# Design review: a minibinder for a peptidase S24/S26 domain

The target is a peptidase S24/S26A/S26B/S26C domain-containing protein, or one domain of it: MRVQYLGPALPEFLPQSIELDANLLSPMRYLVEVHDEAGVEGDVIEGDLLVVDESRPIQHDDLVIVQSEDALRVFRCHRMGGRLLLIPTVRPSESVFASAAECRGVVVHRARLAIS

The starting design is a 92-residue minibinder: DRFREGALRIVDEHLAGLPPRLRRQLARIHRALLKYLIEQGYPERELIEKAEAELRRIARRIGPSYSRADRVALARALQDIFDEYRARLERR

This is the structural model for those sequences.
Amino acid sequence: MRVQYLGPALPEFLPQSIELDANLLSPMRYLVEVHDEAGVEGDVIEGDLLVVDESRPIQHDDLVIVQSEDALRVFRCHRMGGRLLLIPTVRPSESVFASAAECRGVVVHRARLAIS
Amino acid sequence: DRFREGALRIVDEHLAGLPPRLRRQLARIHRALLKYLIEQGYPERELIEKAEAELRRIARRIGPSYSRADRVALARALQDIFDEYRARLERR
């Protein structure tokens, strides 16, 4: 599931119809929008706004942003001993093991538009 | 305000050789970041250090949308921008 980088977690980069608590906003955080033509159901769907914190350690069951060749993608992280398994939010059979160098932060908040 | 305008001018000068979409994206982000940091009341030297750290993090986040050559050029441009900021502060 691809995400589109919107900018740092500052008010200027929020979609107009979304308001976030000021304590979620920080230059240490950034905003992405879920941009996946197939993802319309589940924990994360197309159009969701994700607040991402790059300074937070990755833990079991976190949603994480990972840099691939030409895109940022969101995965659910599953801790297996000392390793992290990245589980696609819509296609679990395509799970991969993570390198810390590929991770670009942990999702700390999700906002979903009720009206489009 | 004089610091903000000077900082924006320095960025515009050093990003001129990058793809227009990348240049516009970074200029918008830099303007917003400076506004936030100035409103927090940081001294100029600390503000420059925080802006540099954040712009380098941002460059990593947007890098997947751009070629390797453009990412290298961006990294060089950021180094030059912040070297110029520090040089100007030391002359004061």

Binder helix 2 lies against target P8, L10, E12, F13 and P27. Helix 3 runs from the target's P27 loop across its strand residues Y5 and Y30 toward its polar E54, Q67, D70 and R104. All structures and outcomes here are computed, so they are plausible predictions that no measurement has checked. Each trial alters the template, meaning the best design so far.

## 1. R28E+A32M

In helix 2, R28 hydrogen-bonds to the backbone of target E12, and both R28 and A32 touch target F13. The variant is far inferior by the score. It has no reliable placement on the target, so contacts cannot show which change is responsible.

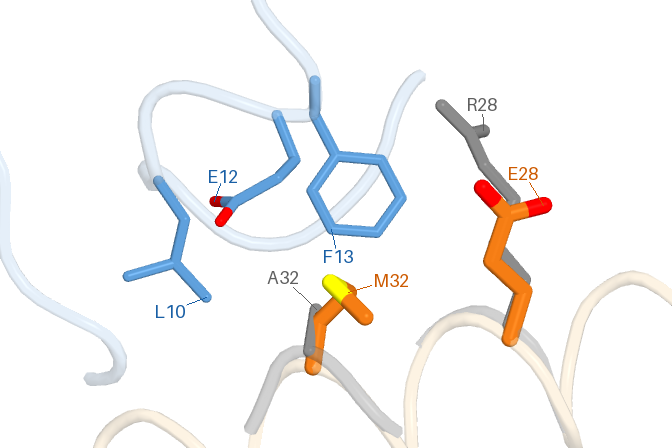
R28E+A32M beside target L10, E12 and F13, with old side chains gray, new ones orange and target residues blue. Throughout, dashed lines are the polar contacts of just the one model drawn; a bond that most other predictions lack is treated as absent in the text.

## 2. E54R

Binder E54, in helix 3, rests against target P27. With arginine here, the design is predicted to bind more weakly. Its docking is uncertain, but a long, charged side chain may be a poor partner for the nonpolar proline ring.

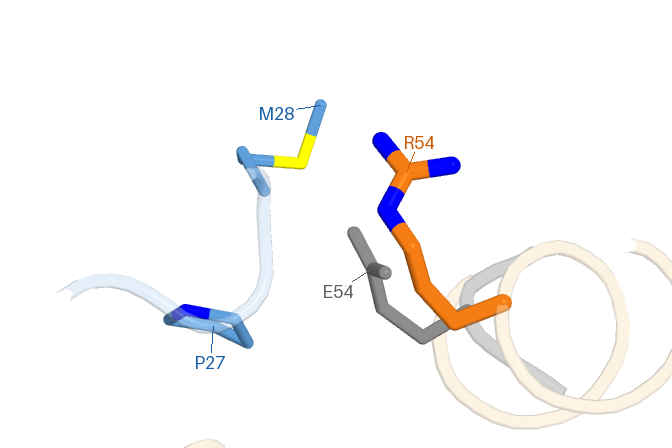
Binder E54R near target P27 and M28.

## 3. E54V+I58A

Binder E54 touches target P27, while I58, a turn along, touches target Y5. The pair is far superior by the score and becomes the template.

V54 meets target P8 and P27, and A58 still reaches Y5. Binder L33 gains target P27, R57 gains target Y30, and R60 forms a backbone hydrogen bond to target Q67, which P64 leaves. Valine probably suits the prolines, and smaller side chains may let the helix settle closer, though neither change is tested alone.

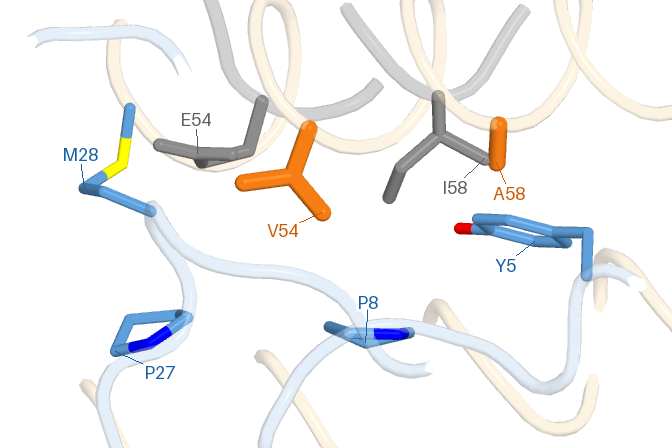
E54V+I58A with target Y5, P8, P27 and M28.

## 4. A32I+Y36L

In the new template, A32 touches target E12 and F13, and Y36 spans target L10 and P27. Predicted binding is much weaker.

I32 keeps its partners, but L36 reaches only L10. Binder L33 loses target P27 and R57 loses target Y30 and its bond to M28, while P64 regains target Q67. Either extra bulk at 32 or shorter reach at 36 could shift the binder.

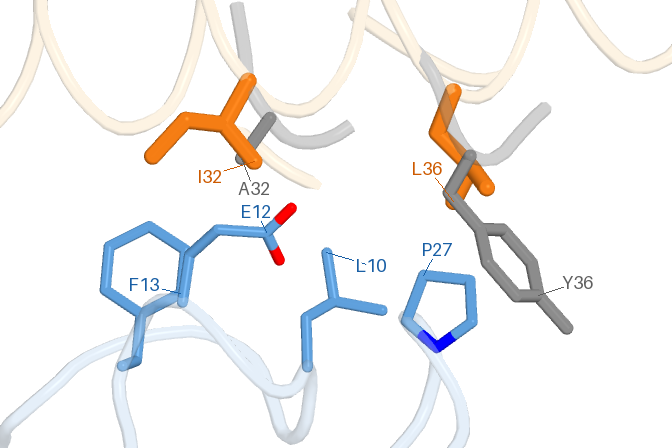
A32I+Y36L with target L10, E12, F13 and P27.

## 5. A32E+R57H

A32 sits by target E12 and F13. R57 hydrogen-bonds to the backbone of target P27, M28 and R29, leans on Y30 and forms a salt bridge with target E54. The result is inferior by the score.

E32 keeps both contacts but puts a negative charge beside target E12. H57 touches target Y30 and hydrogen-bonds to target E54, without the backbone bonds. Repulsion and lost bonding may both contribute.

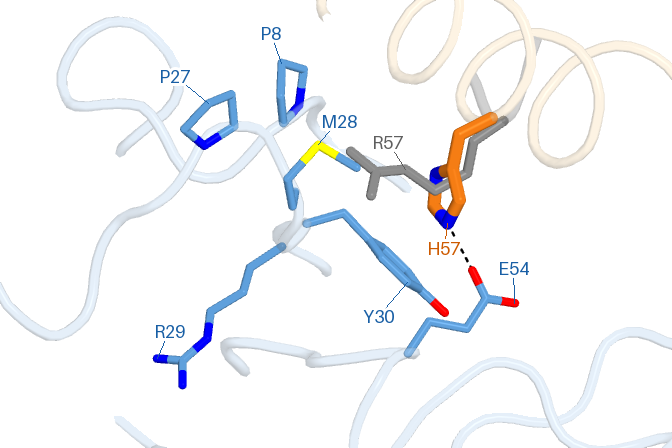
R57H among target P27, M28, R29, Y30 and E54.

## 6. Y36L+R57K

Y36 covers target L10 and P27, and R57 bonds to the target's P27–R29 loop and E54. This design is predicted to bind far more weakly.

L36 retains only P27, and K57 just grazes target M28 and E54. Binder L33, R60 and R61 lose target P27, Q67 and L72, respectively. Lysine keeps the charge but lacks arginine's spread of hydrogen-bond donors, which may account for part of the loss.

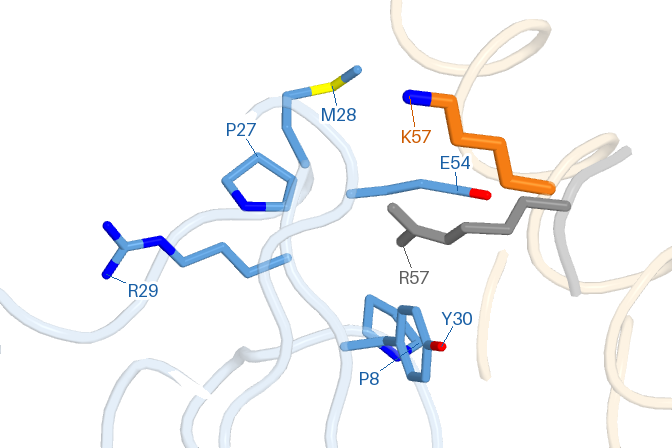
R57K among target P27, M28, R29, Y30 and E54.

## 7. I29L

Binder I29 lies against target P8 and F13. Its isomer leucine is far inferior by the score. L29 touches the same residues, yet L33 loses target P27 and R57 loses target Y30. Moving the side chain's branch point may disturb how both helices sit.

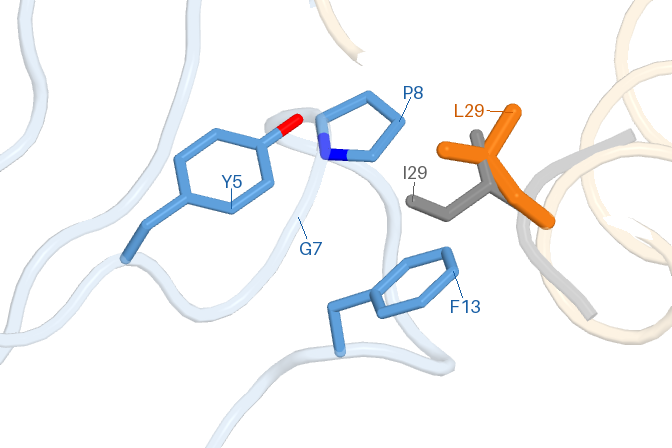
I29L with target Y5, G7, P8 and F13.

## 8. L33V

Binder L33 contacts target P27. Valine is about level by the score, and the template keeps leucine. V33 touches target P8 as well as P27, suggesting that a smaller branched side chain serves equally well.

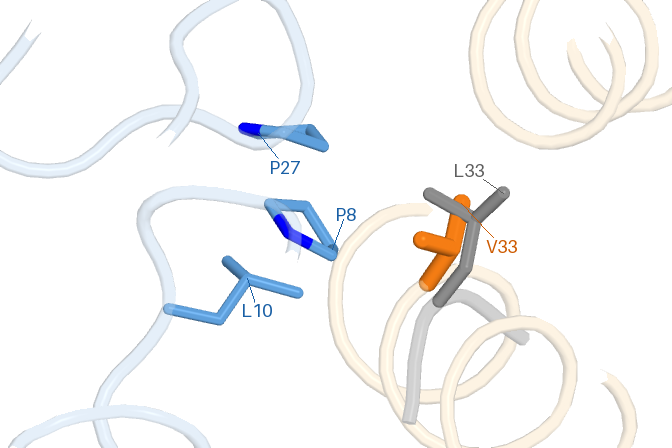
L33V near target P8, L10 and P27.

## 9. R28M+P64E

R28 bonds to the backbone of target E12 and touches F13, while P64 meets target D70. Together the changes weaken predicted binding.

M28 keeps F13 without the hydrogen bond, and E64 moves to target Q67. Binder R57, A58 and R60 lose target Y30, Y5 and Q67, respectively. The cost could come from the missing bond, a displaced helix 3, or both.

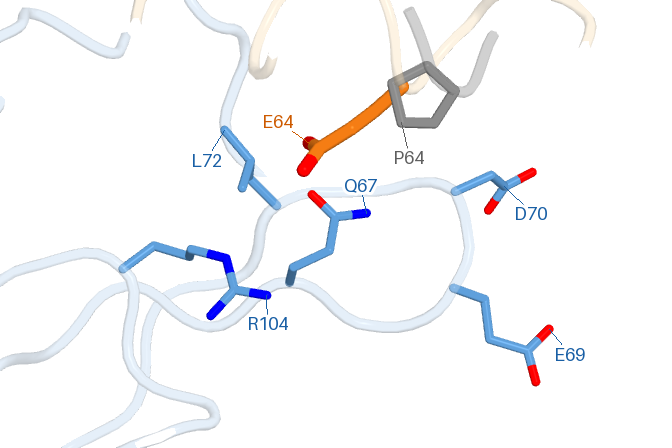
P64E with target Q67, E69, D70, L72 and R104.

## 10. L33Y

Tyrosine replaces the binder leucine next to target P27. The design is expected to bind much more weakly. Y33 still touches P27, but V54 loses both target prolines and R57 loses its bond to target M28. The large ring probably crowds its neighbors away.

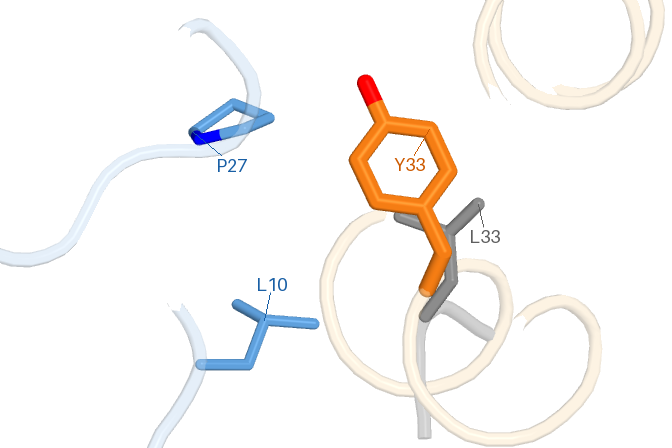
L33Y beside target L10 and P27.

## 11. L33M+R60T

L33 touches target P27, and R60 makes a backbone hydrogen bond to target Q67. By the score, this combination is inferior.

M33 only brushes target L10 and P27, while T60 preserves the bond and R57 adds contact with target M28. Looser packing at 33 is a plausible cause, but R60T may share in it.

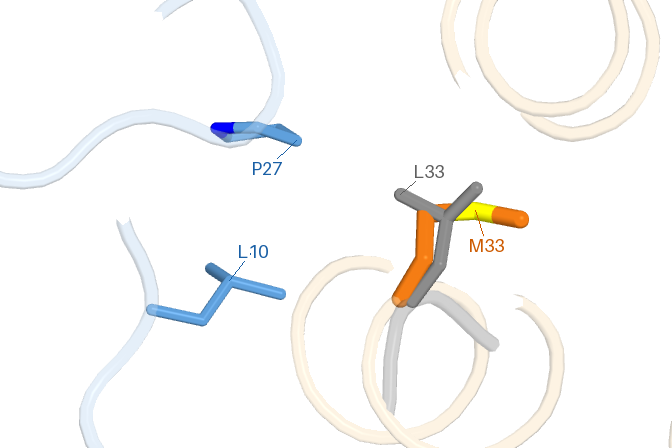
L33M beside target L10 and P27.

## 12. Y36V

Binder Y36 bridges target L10 and P27. The valine variant is predicted to bind more weakly. V36 touches only L10, and R57 loses target Y30. Valine seems too short to span the two loops.

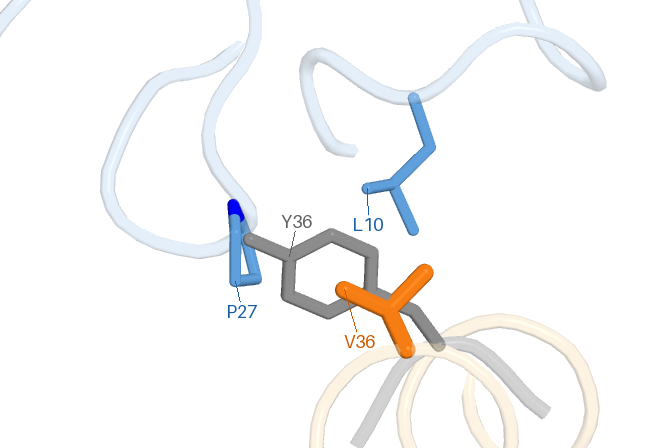
Y36V with target L10 and P27.

## 13. P64S

Binder P64 rests on target D70. Serine proves inferior by the score. S64 contacts target Q67 instead, R60 loses its bond to that residue, and R57 leaves target Y30. Similar losses accompany P64E, so proline's rigidity may help position this part of the binder.

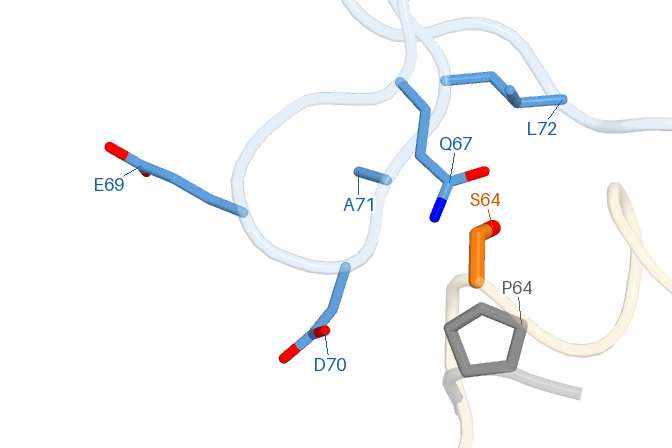
P64S with target Q67, E69, D70, A71 and L72.

## 14. L33F+R57E

L33 touches target P27, while R57 engages the target's P27–R29 backbone, Y30 and E54. Predicted binding is far weaker, and no dependable complex emerges. Glutamate cannot donate arginine's hydrogen bonds and may repel target E54, while phenylalanine could crowd the site as tyrosine appears to.

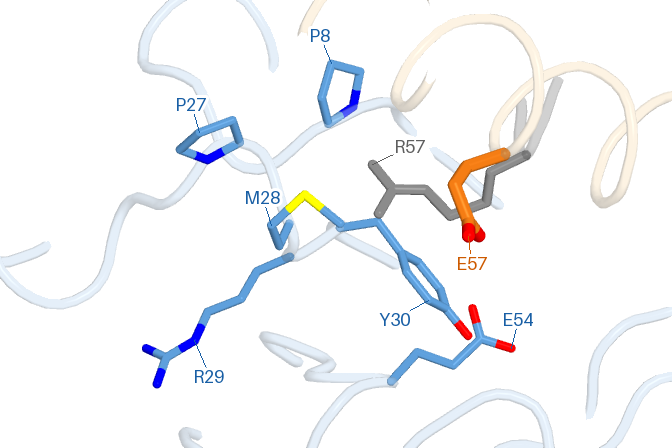
R57E among target P27, M28, R29, Y30 and E54.

## 15. Y36F

This change removes the hydroxyl from Y36, which contacts target L10 and P27. The variant is far inferior by the score, and its bound position is unresolved. The hydroxyl may matter, but the contacts explain neither its role nor why phenylalanine costs more than valine.

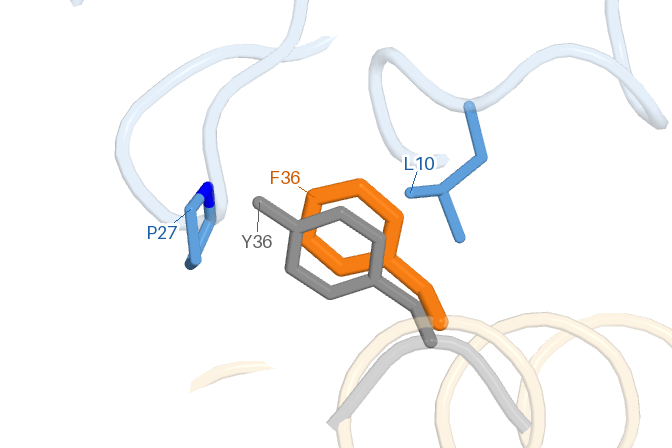
Y36F with target L10 and P27.

## 16. V54Q+G63R

V54 lies on target P8 and P27, and G63 has no consistent target partner. The pair is predicted to bind much more weakly.

Q54 merely skims target P27 and M28, and R63 finds no lasting contact. Binder L33 shifts from target P27 to P8, R57 and A58 lose target Y30 and Y5, and P64 gains target Q67 and A71. Like glutamate and arginine, glutamine may be too long and polar for position 54, though replacing glycine could also strain the backbone.

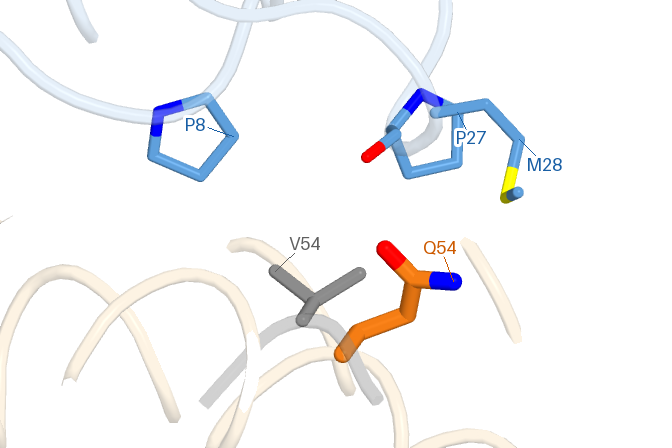
V54Q near target P8, P27 and M28.

## 17. R61L

Binder R61 touches target Y5, L72 and R104, forming a salt bridge with target E54 while close to R104's positive charge. The leucine variant is predicted to bind more tightly and becomes the template.

L61 contacts target Y5, Y30, L72 and R104. Binder R60 now pairs with target E54, although it too approaches R104. Leucine likely suits this largely nonpolar patch and removes the repulsion at position 61.

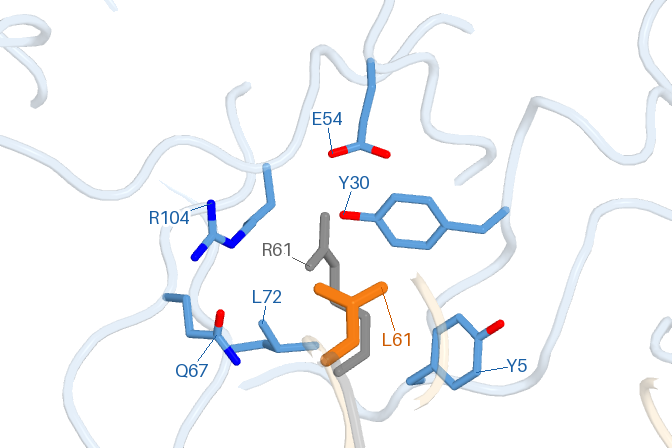
R61L among target Y5, Y30, E54, Q67, L72 and R104.

## The final design and what the target wants

The best design carries E54V+I58A+R61L: DRFREGALRIVDEHLAGLPPRLRRQLARIHRALLKYLIEQGYPERELIEKAEAVLRRAARLIGPSYSRADRVALARALQDIFDEYRARLERR

It is far superior to the start by the score, and its interface is predicted with confidence.

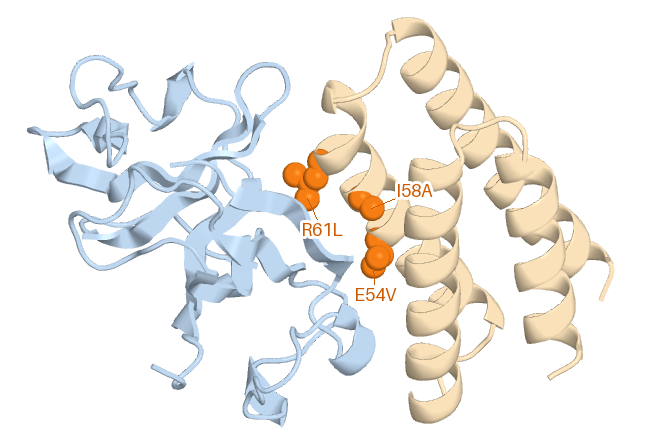
The final complex, with the target pale blue, the binder pale orange and side chains that differ from the start as orange spheres.

The predictions favor compact nonpolar side chains over target P8, F13 and P27: isoleucine at binder position 29, leucine or valine at 33, and valine at 54. Around target Y5 they favor A58, L61 and the unvaried I62, with L61 also reaching target Y30 and L72. V54 and A58 are supported as a pair.

Around this core, the preferred designs keep Y36 across target L10 and P27, and proline at 64. They also keep a small A32 and the arginines at 28 and 57 that hydrogen-bond to target backbone, although these three are tested only in combined changes.

The predictions disfavor aromatic bulk at 33, long polar side chains at 54, and probably like charges at 32 and 61 facing target E12 and R104. Even conservative changes call for care, since I29L and Y36F each carry a large predicted cost.